# Swapping residues in a nanobody against a response regulator

The starting design is a 113-residue nanobody modelled against a response regulator receiver domain-containing protein from Pseudomonadaceae.

Target: MNKILLIDDDEDILVELQESMMLLGFVCRCASNAKLALIELDRNPDIALIISDLRMPDQSGLRLLQILNERYTEGHRIPIIITSGHADMDDVITLFRNGAADFLPKPIHYEHLVEQLKRFFPEHQMG

Starting nanobody: EVQLVESGGGVVQPGGSLRLSCVASRINVRYSSMAWYRQTPGNQRDWLATIISSGGTFYADSVKGRFTVSRDNAKNTVYLQMNSLRPEDTALYYCRDVNYGYWGQGTLVTVSS

Predicted complex (target, then binder):
């Protein structure tokens, strides 16, 4: 079963996203910072998608993206979507330069979440 | 295993154009974020452009306005249209599947008079 790692320092956002993912039939792991996210990745080899906030208290989502690029070799990468409420176009270009699979502006609307998940998991039956 | 095969490289004069192709197998480009990079000897691969699965495109400043990334889902192929080529565009050009990190073997572009 494919798991999704949700990373955001805002607990209300994590709860809301996790509830939405459950309605769509996904299992989620949650982390409130980059350190905990790396622990979740070590413990859960079946994580197949990462959705991370850009801003976190210990390390930015950009820095996490860079760490994961170095950690995973060709063919073993996990796709990473970055979320933010305050990204400008220079931020977005920097995320794609560093290998983000997509960018998802906040607030994350259910319809946009469904569209993203269908693209990463086209054989998954939603809901 | 996933395979990405670039083609369309060659020798072209400054100001000229080339279209690079990247044919994918064992992944579906419809659902992947795909990118183009280039590399000169002794340097890291430089990101040029990304096309995300929804069709959005993003470019490095050095190529914005001159290069266009596009996708043909029926042919499982990603393209890089390169216009107004300059000598500094001389490089080995790579296609990449961003989701899982696969690379092609590269295609050489030489821009010289």
């Amino acid at each position: 079963m494919n798991k999704i790692l949700l990373i955001d320092d805002d607990e209300d956002i994590l709860v809301e996203l996790q509830e939405s993912m459950m309605l769509l039939g996904f299992v989620c792991r949650c982390a409130s910072n980059a350190k905990l996210a790396l622990i979740e990745l070590d413990r859960n080899p079946d994580i197949a998608l990462i959705i991370s906030d850009l801003r976190m208290p210990d390390q930015s989502g950009l820095r996490l993206l860079q760490i994961l690029n170095e950690r995973y070799t060709e063919g073993h990468r996990i796709p990473i979507i970055i979320t933010s409420g305050h990204a400008d176009m220079d931020d977005v270009i920097t995320l794609f330069r560093n290998g983000a699979a997509d960018f998802l502006p906040k607030p994350i609307h259910y319809e946009h979440l469904v569209e993203q998940l269908k693209r990463f998991f086209p054989e998954h039956q939603m809901g | 295993e996933v395979q990405l095969v670039e083609s369309g490289g060659g020798v072209v004069q400054p100001g000229g154009s080339l279209r690079l192709s990247c044919v994918a197998s064992r992944i579906n480009v419809r659902y992947s974020s795909m990118a183009w990079y280039r590399q000169t000897p002794g340097n890291q691969r430089d990101w040029l452009a990304t096309i995300i699965s929804s069709g959005g495109t993003f470019y490095a400043d050095s190529v914005k306005g001159r290069f266009t990334v596009s996708r043909d889902n029926a042919k499982n192929t990603v393209y890089l249209q390169m216009n107004s080529l300059r000598p500094e565009d001389t490089a080995l050009y790579y296609c990449r599947d961003v989701n899982y990190g696969y690379w092609g073997q590269g295609t050489l572009v030489t821009v010289s008079s």

Numbering runs sequentially along each chain, with no antibody scheme. Every structure and binding outcome here is computed, not measured.

The binder's CDR2 and framework W47 cover the target helix bearing F96. CDR1 reaches target A101 and R119, while CDR3 follows the target loop from E74 to P79. Each variant is made from the current lead, initially this design, and compared with it.

## 1. T50Y+F58L

In CDR2, binder T50 rests on target F96, and binder F58 on target V92 and F96. Do these swaps tighten or loosen the modelled complex?

They loosen it greatly, leaving no reliable pose. Tyrosine may crowd F96, while leucine gives up a flat aromatic face.

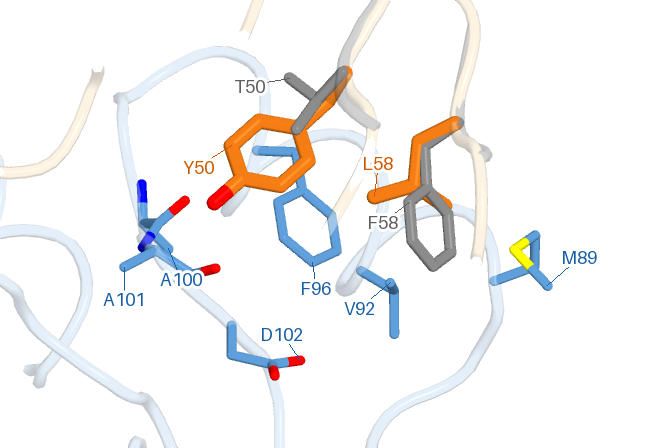
T50Y+F58L overlaid on the earlier pose near target V92 and F96, with old side chains gray, new ones orange and target residues blue. Throughout, dashed lines are the polar contacts of just the one model drawn; the text follows the consensus of the predictions, so the two can differ.

## 2. S33V+N99I

Binder S33 in CDR1 touches target A101 and hydrogen-bonds to its backbone; binder N99 in CDR3 meets target P79. Should this variant bind worse than the current lead?

Yes, far worse by prediction, with no dependable placement. Valine lacks serine's hydroxyl, a plausible cause, though isoleucine may also fit poorly.

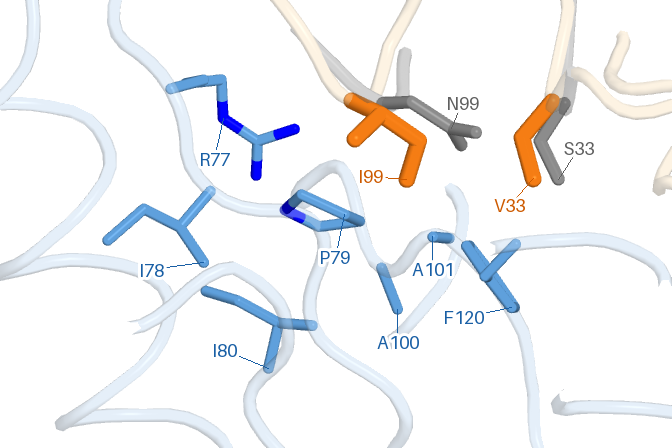
S33V+N99I overlaid on the earlier pose near target P79 and A101.

## 3. S53G+S54E

In CDR2, the backbone of binder S53 hydrogen-bonds to target R119, which binder S54 only grazes. Would you expect these swaps to destabilise the complex?

Yes, it is likely destabilised. G53 hardly reaches R119, and the new E54 lies near target E115. A lost hydrogen bond and repelling carboxylates could both contribute.

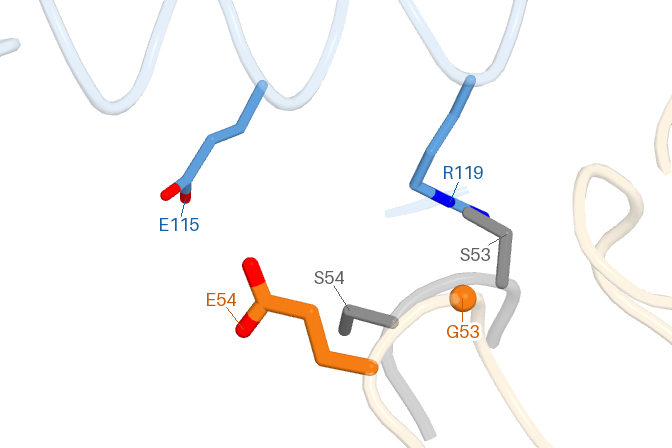
S53G+S54E with target E115 and R119.

## 4. S33G+N99T

These swaps shrink binder S33, bonded to target A101, and binder N99, beside target P79. Is predicted binding better or worse?

Much worse, and the pose is uncertain. Glycine cannot make a side-chain hydrogen bond, and threonine may not reproduce asparagine's fit.

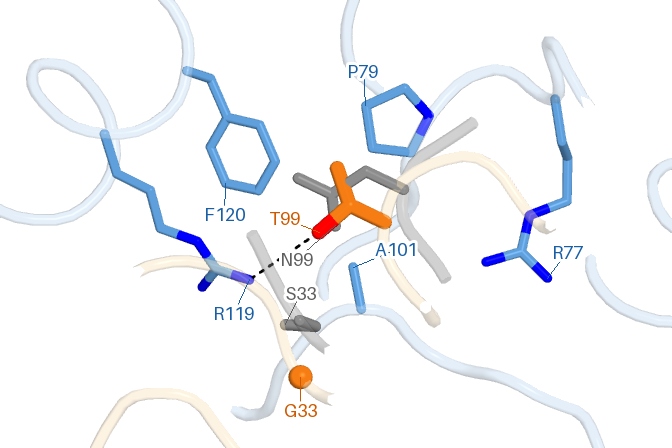
S33G+N99T with target P79 and A101.

## 5. T50F+G55E

Binder T50 lies against target F96, while binder G55, also in CDR2, has no lasting target contact. Which way does predicted affinity move?

Sharply downward, without a trustworthy pose. Both aromatics tried at position 50 accompany large losses, suggesting limited room, though replacing glycine could also strain the loop.

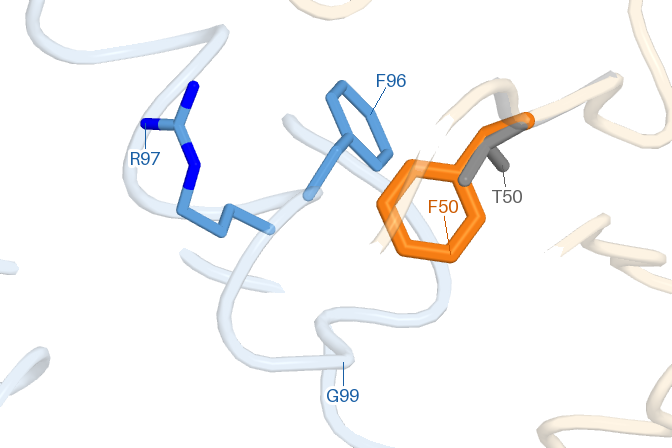
T50F overlaid on the earlier pose near target F96 and R97.

## 6. S33D+Y102G

Binder S33 bonds to target A101, and binder Y102 in CDR3 leans on target E74 and G75. In the model, does the complex tighten or loosen?

It loosens severely, and no convincing pose emerges. Aspartate may be costly to bury near target D102, and glycine removes the ring that covers the target loop.

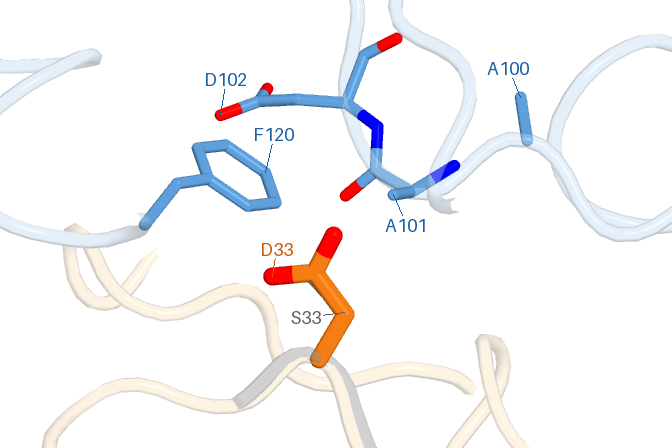
S33D overlaid on the earlier pose near target A101 and D102.

## 7. N99I+Y100Q+G101N

In CDR3, binder N99 and Y100 touch target P79, and Y100 pairs backbones with target G75. Binder G101 skims target E74, G75 and R77. Should this variant bind worse than the current lead?

Yes, it is expected to bind far worse, and its placement is unresolved. Three consecutive swaps may reshape a loop that relies on backbone hydrogen bonds.

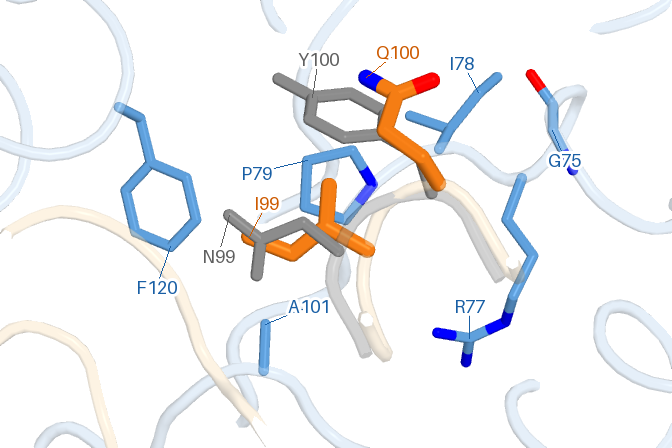
N99I+Y100Q overlaid on the earlier pose near target G75, R77 and P79.

## 8. F58D+G101S

Binder F58 covers target V92 and F96, and binder G101 brushes the target loop around G75. Would you expect a less stable complex?

Yes, the computed loss is large, with no settled pose. Aspartate brings charge to a hydrophobic patch, a likely penalty, and serine may restrict the CDR3 backbone.

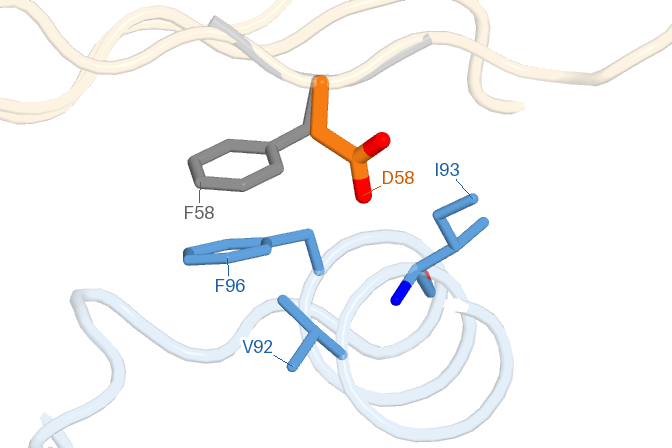
F58D overlaid on the earlier pose near target V92, I93 and F96.

## 9. S33Y+I52Y+N99F

Aromatics replace binder S33 at target A101, binder I52 of CDR2 at target F96, and binder N99 at target P79. Is this variant predicted to bind better or worse?

Far worse, with no credible pose. Three added rings probably overfill surfaces already in contact.

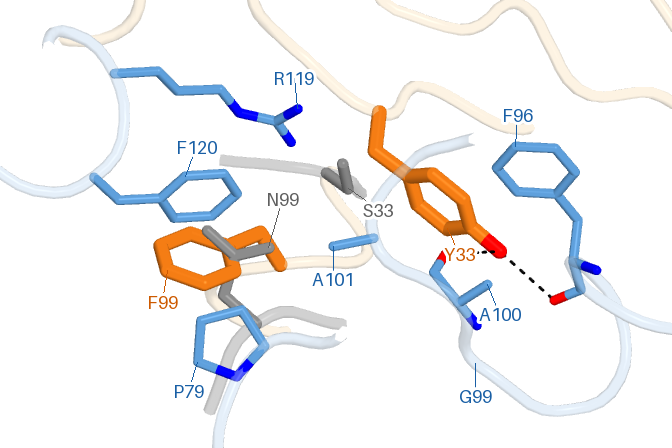
S33Y+N99F with target P79, F96 and A101.

## 10. V98I+G101M

Binder V98 in CDR3 touches target G99, and its backbone hydrogen-bonds to target R77, which binder G101 just reaches. Where does modelled affinity go?

Steeply down, and the pose is in doubt. Both side chains grow, perhaps pushing CDR3 away from its hydrogen-bond partners.

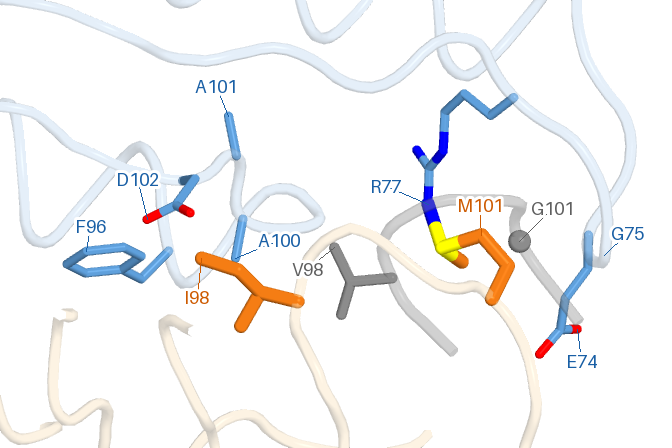
V98I+G101M with target E74, G75 and R77.

## 11. Y31N+Y59F

Binder Y31 in CDR1 lies on target R119 and P122; binder Y59 in CDR2 grazes target I93. Do these swaps tighten or loosen the modelled complex?

They tighten it, and this variant becomes the current lead. N31 keeps R119 but no longer rests on P122, and F59 still only grazes I93. These contacts do not explain the gain.

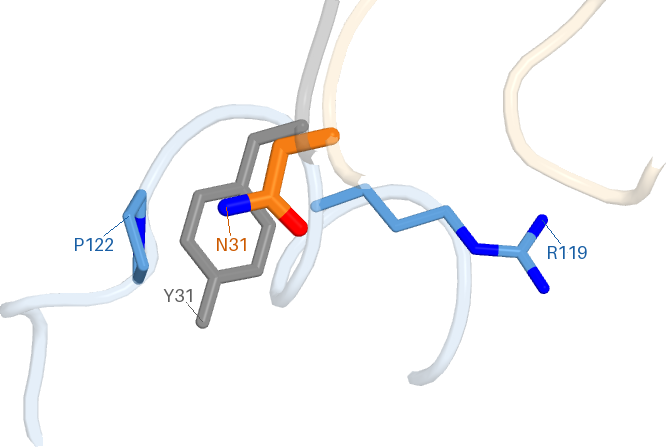
Y31N with target R119 and P122.

## 12. S33L+S54T

Binder S33 bonds to target A101, and binder S54 sits at the fringe near target R119. Should this variant bind worse than the current lead?

Yes, the predicted drop is large, and no firm pose remains. Leucine adds bulk and loses the hydroxyl, making it a likelier cause than the conservative S54T.

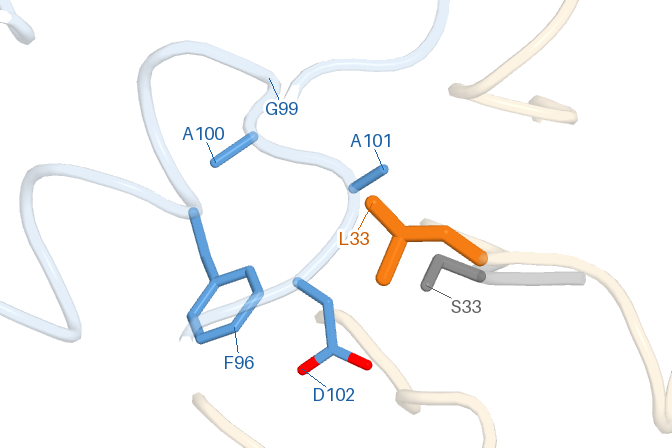
S33L overlaid on the earlier pose near target F96 and A101.

## 13. S33G+Y102E

These swaps replace binder S33, at target A101, and binder Y102, on target E74 and G75. Would you expect them to destabilise the complex?

Yes, it is likely much less stable, and the model cannot place it with confidence. Glycine forfeits the side-chain bond, while glutamate may repel E74.

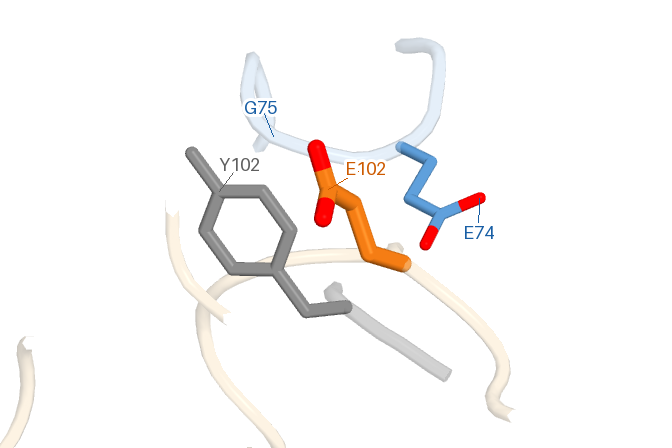
Y102E overlaid on the earlier pose near target E74 and G75.

## 14. S53T+F58Y

In the current lead, binder S53 only brushes target D102 and R119, while binder F58 covers target M89, V92 and F96. Is predicted binding better or worse?

Better, so both swaps carry forward. T53 settles against R119, and Y58 keeps the same hydrophobic partners. Threonine's methyl may improve the fit, while tyrosine preserves the ring that leucine and aspartate lack. Neither swap is tested alone.

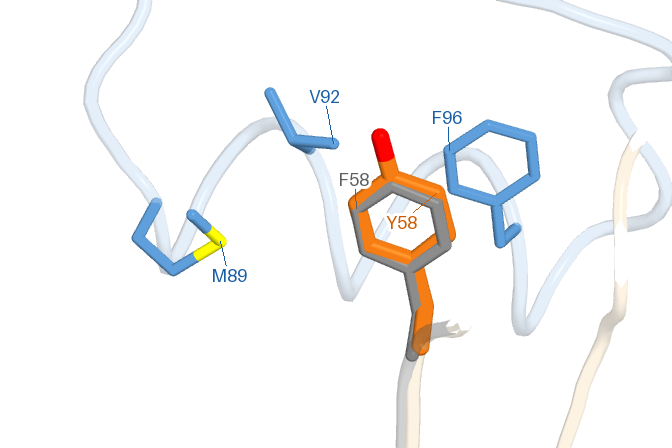
F58Y with target M89, V92 and F96.

## 15. N99Y+Y102R

Binder N99 now touches target P79 and F120, and binder Y102 rests on target E74 and G75. Which way does computed affinity move?

Far downward, with no reliable pose. Arginine might seem to suit E74, but any attraction fails to rescue the pair. Every replacement tried at either position accompanies a large loss, suggesting that the original shapes matter.

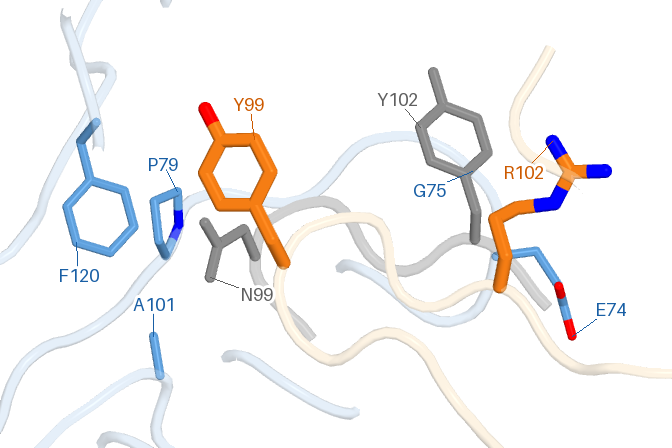
N99Y+Y102R with target E74, G75, P79 and F120.

## 16. N31Y+I52V

Binder N31 makes only glancing contact with target R119 and P122 in the current lead, and binder I52 sits on target F96. Does the modelled complex tighten or loosen?

Neither; it is about the same, and the current lead stays. Y31 rests on both R119 and P122, while V52 keeps F96 and adds target D102. Both swaps may be tolerated, or their effects may cancel.

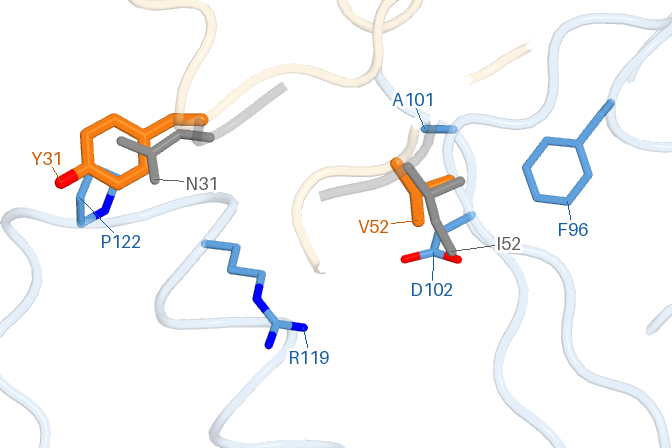
N31Y+I52V with target F96, D102, R119 and P122.

## 17. T53S+Y58F+F59Y

These swaps restore the starting CDR2. Binder T53 touches target R119, binder Y58 covers target M89, V92 and F96, and binder F59 skims target I93. Should this variant bind worse than the current lead?

Yes, far worse by prediction. Positions 53 and 59 keep their contacts, but F58 loses target M89, and binder N99 loses target F120. The three CDR2 residues of the current lead seem to help seat the whole binder, though their shares are unknown.

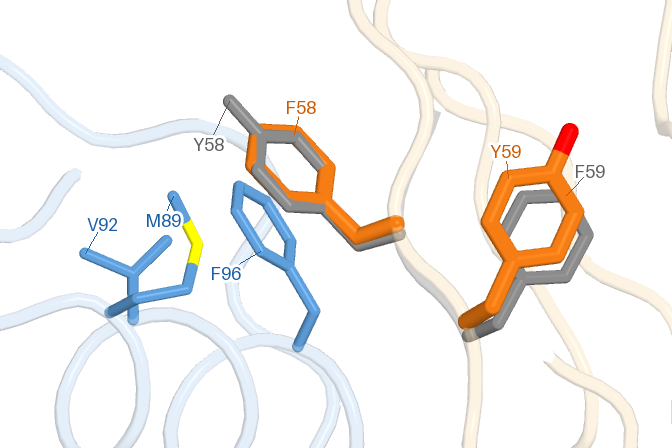
Y58F+F59Y with target M89, V92 and F96.

## 18. N28D+N31Y+Y100K

In CDR1, binder N28 has no steady partner, and binder N31 grazes target R119 and P122. Binder Y100 touches target P79 and pairs backbones with target G75. Would you expect these swaps to destabilise the complex?

No, it is likely stabilised, and the variant becomes the current lead. K100 trades P79 for contact with G75 and makes backbone hydrogen bonds with target G75, H76 and R77. Y31 rests on R119 and P122 again, while D28 stays out of contact. Binder I52 also gains target D102, and binder V98 gains target A101. Closer backbone pairing may explain the improvement, but no swap is isolated.

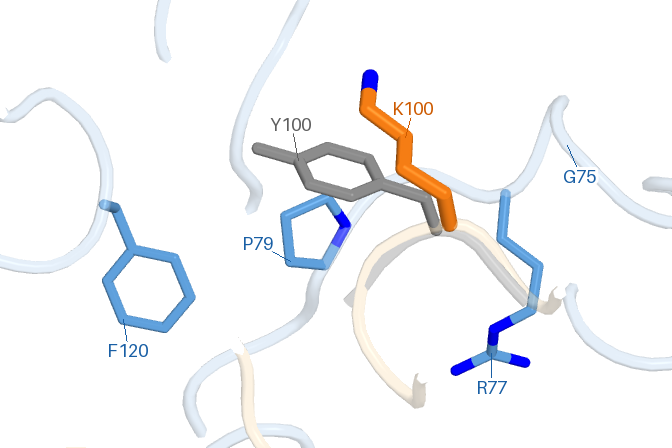
Y100K with target G75, R77 and P79.

## What this target wants

The best design carries N28D+S53T+F58Y+Y59F+Y100K. It has a confidently modelled interface and is predicted to bind far better than the start.

Final nanobody: EVQLVESGGGVVQPGGSLRLSCVASRIDVRYSSMAWYRQTPGNQRDWLATIITSGGTYFADSVKGRFTVSRDNAKNTVYLQMNSLRPEDTALYYCRDVNKGYWGQGTLVTVSS

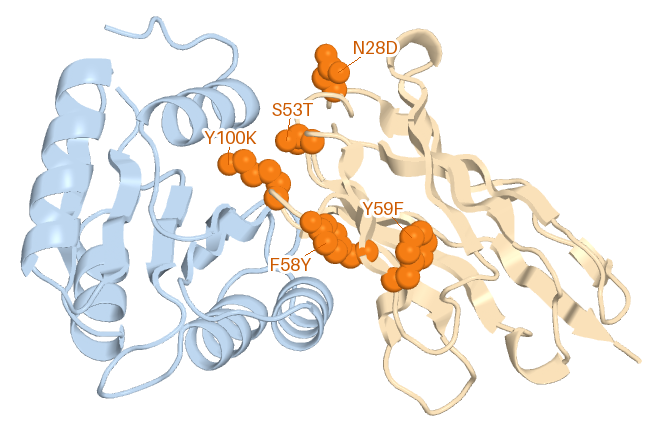
The whole final complex, with the target pale blue, the binder pale orange and side chains that differ from the start as orange spheres.

Because swaps come in groups, preferences at single positions remain inferences. On the target's hydrophobic helix, the predictions favor binder W47, a compact T50, isoleucine or valine at 52, and a ring at 58, all meeting target F96. They favor T53, Y58 and F59 as a set, with T53 against target R119. Nearby, binder position 31 accepts tyrosine or asparagine.

Binder S33 supplies a small hydroxyl-bearing side chain at target A101, and every variant replacing it fares far worse in the model. Along the target loop, the predictions favor binder V98, N99, a flexible G101 and an aromatic Y102, with framework W103 holding target E74. Lysine at binder position 100 accompanies more extensive backbone pairing.

The predictions disfavor bulky residues at binder positions 33, 50 and 99, loss of the rings at 58 and 102, and acidic side chains facing the hydrophobic patch or target E74 and E115.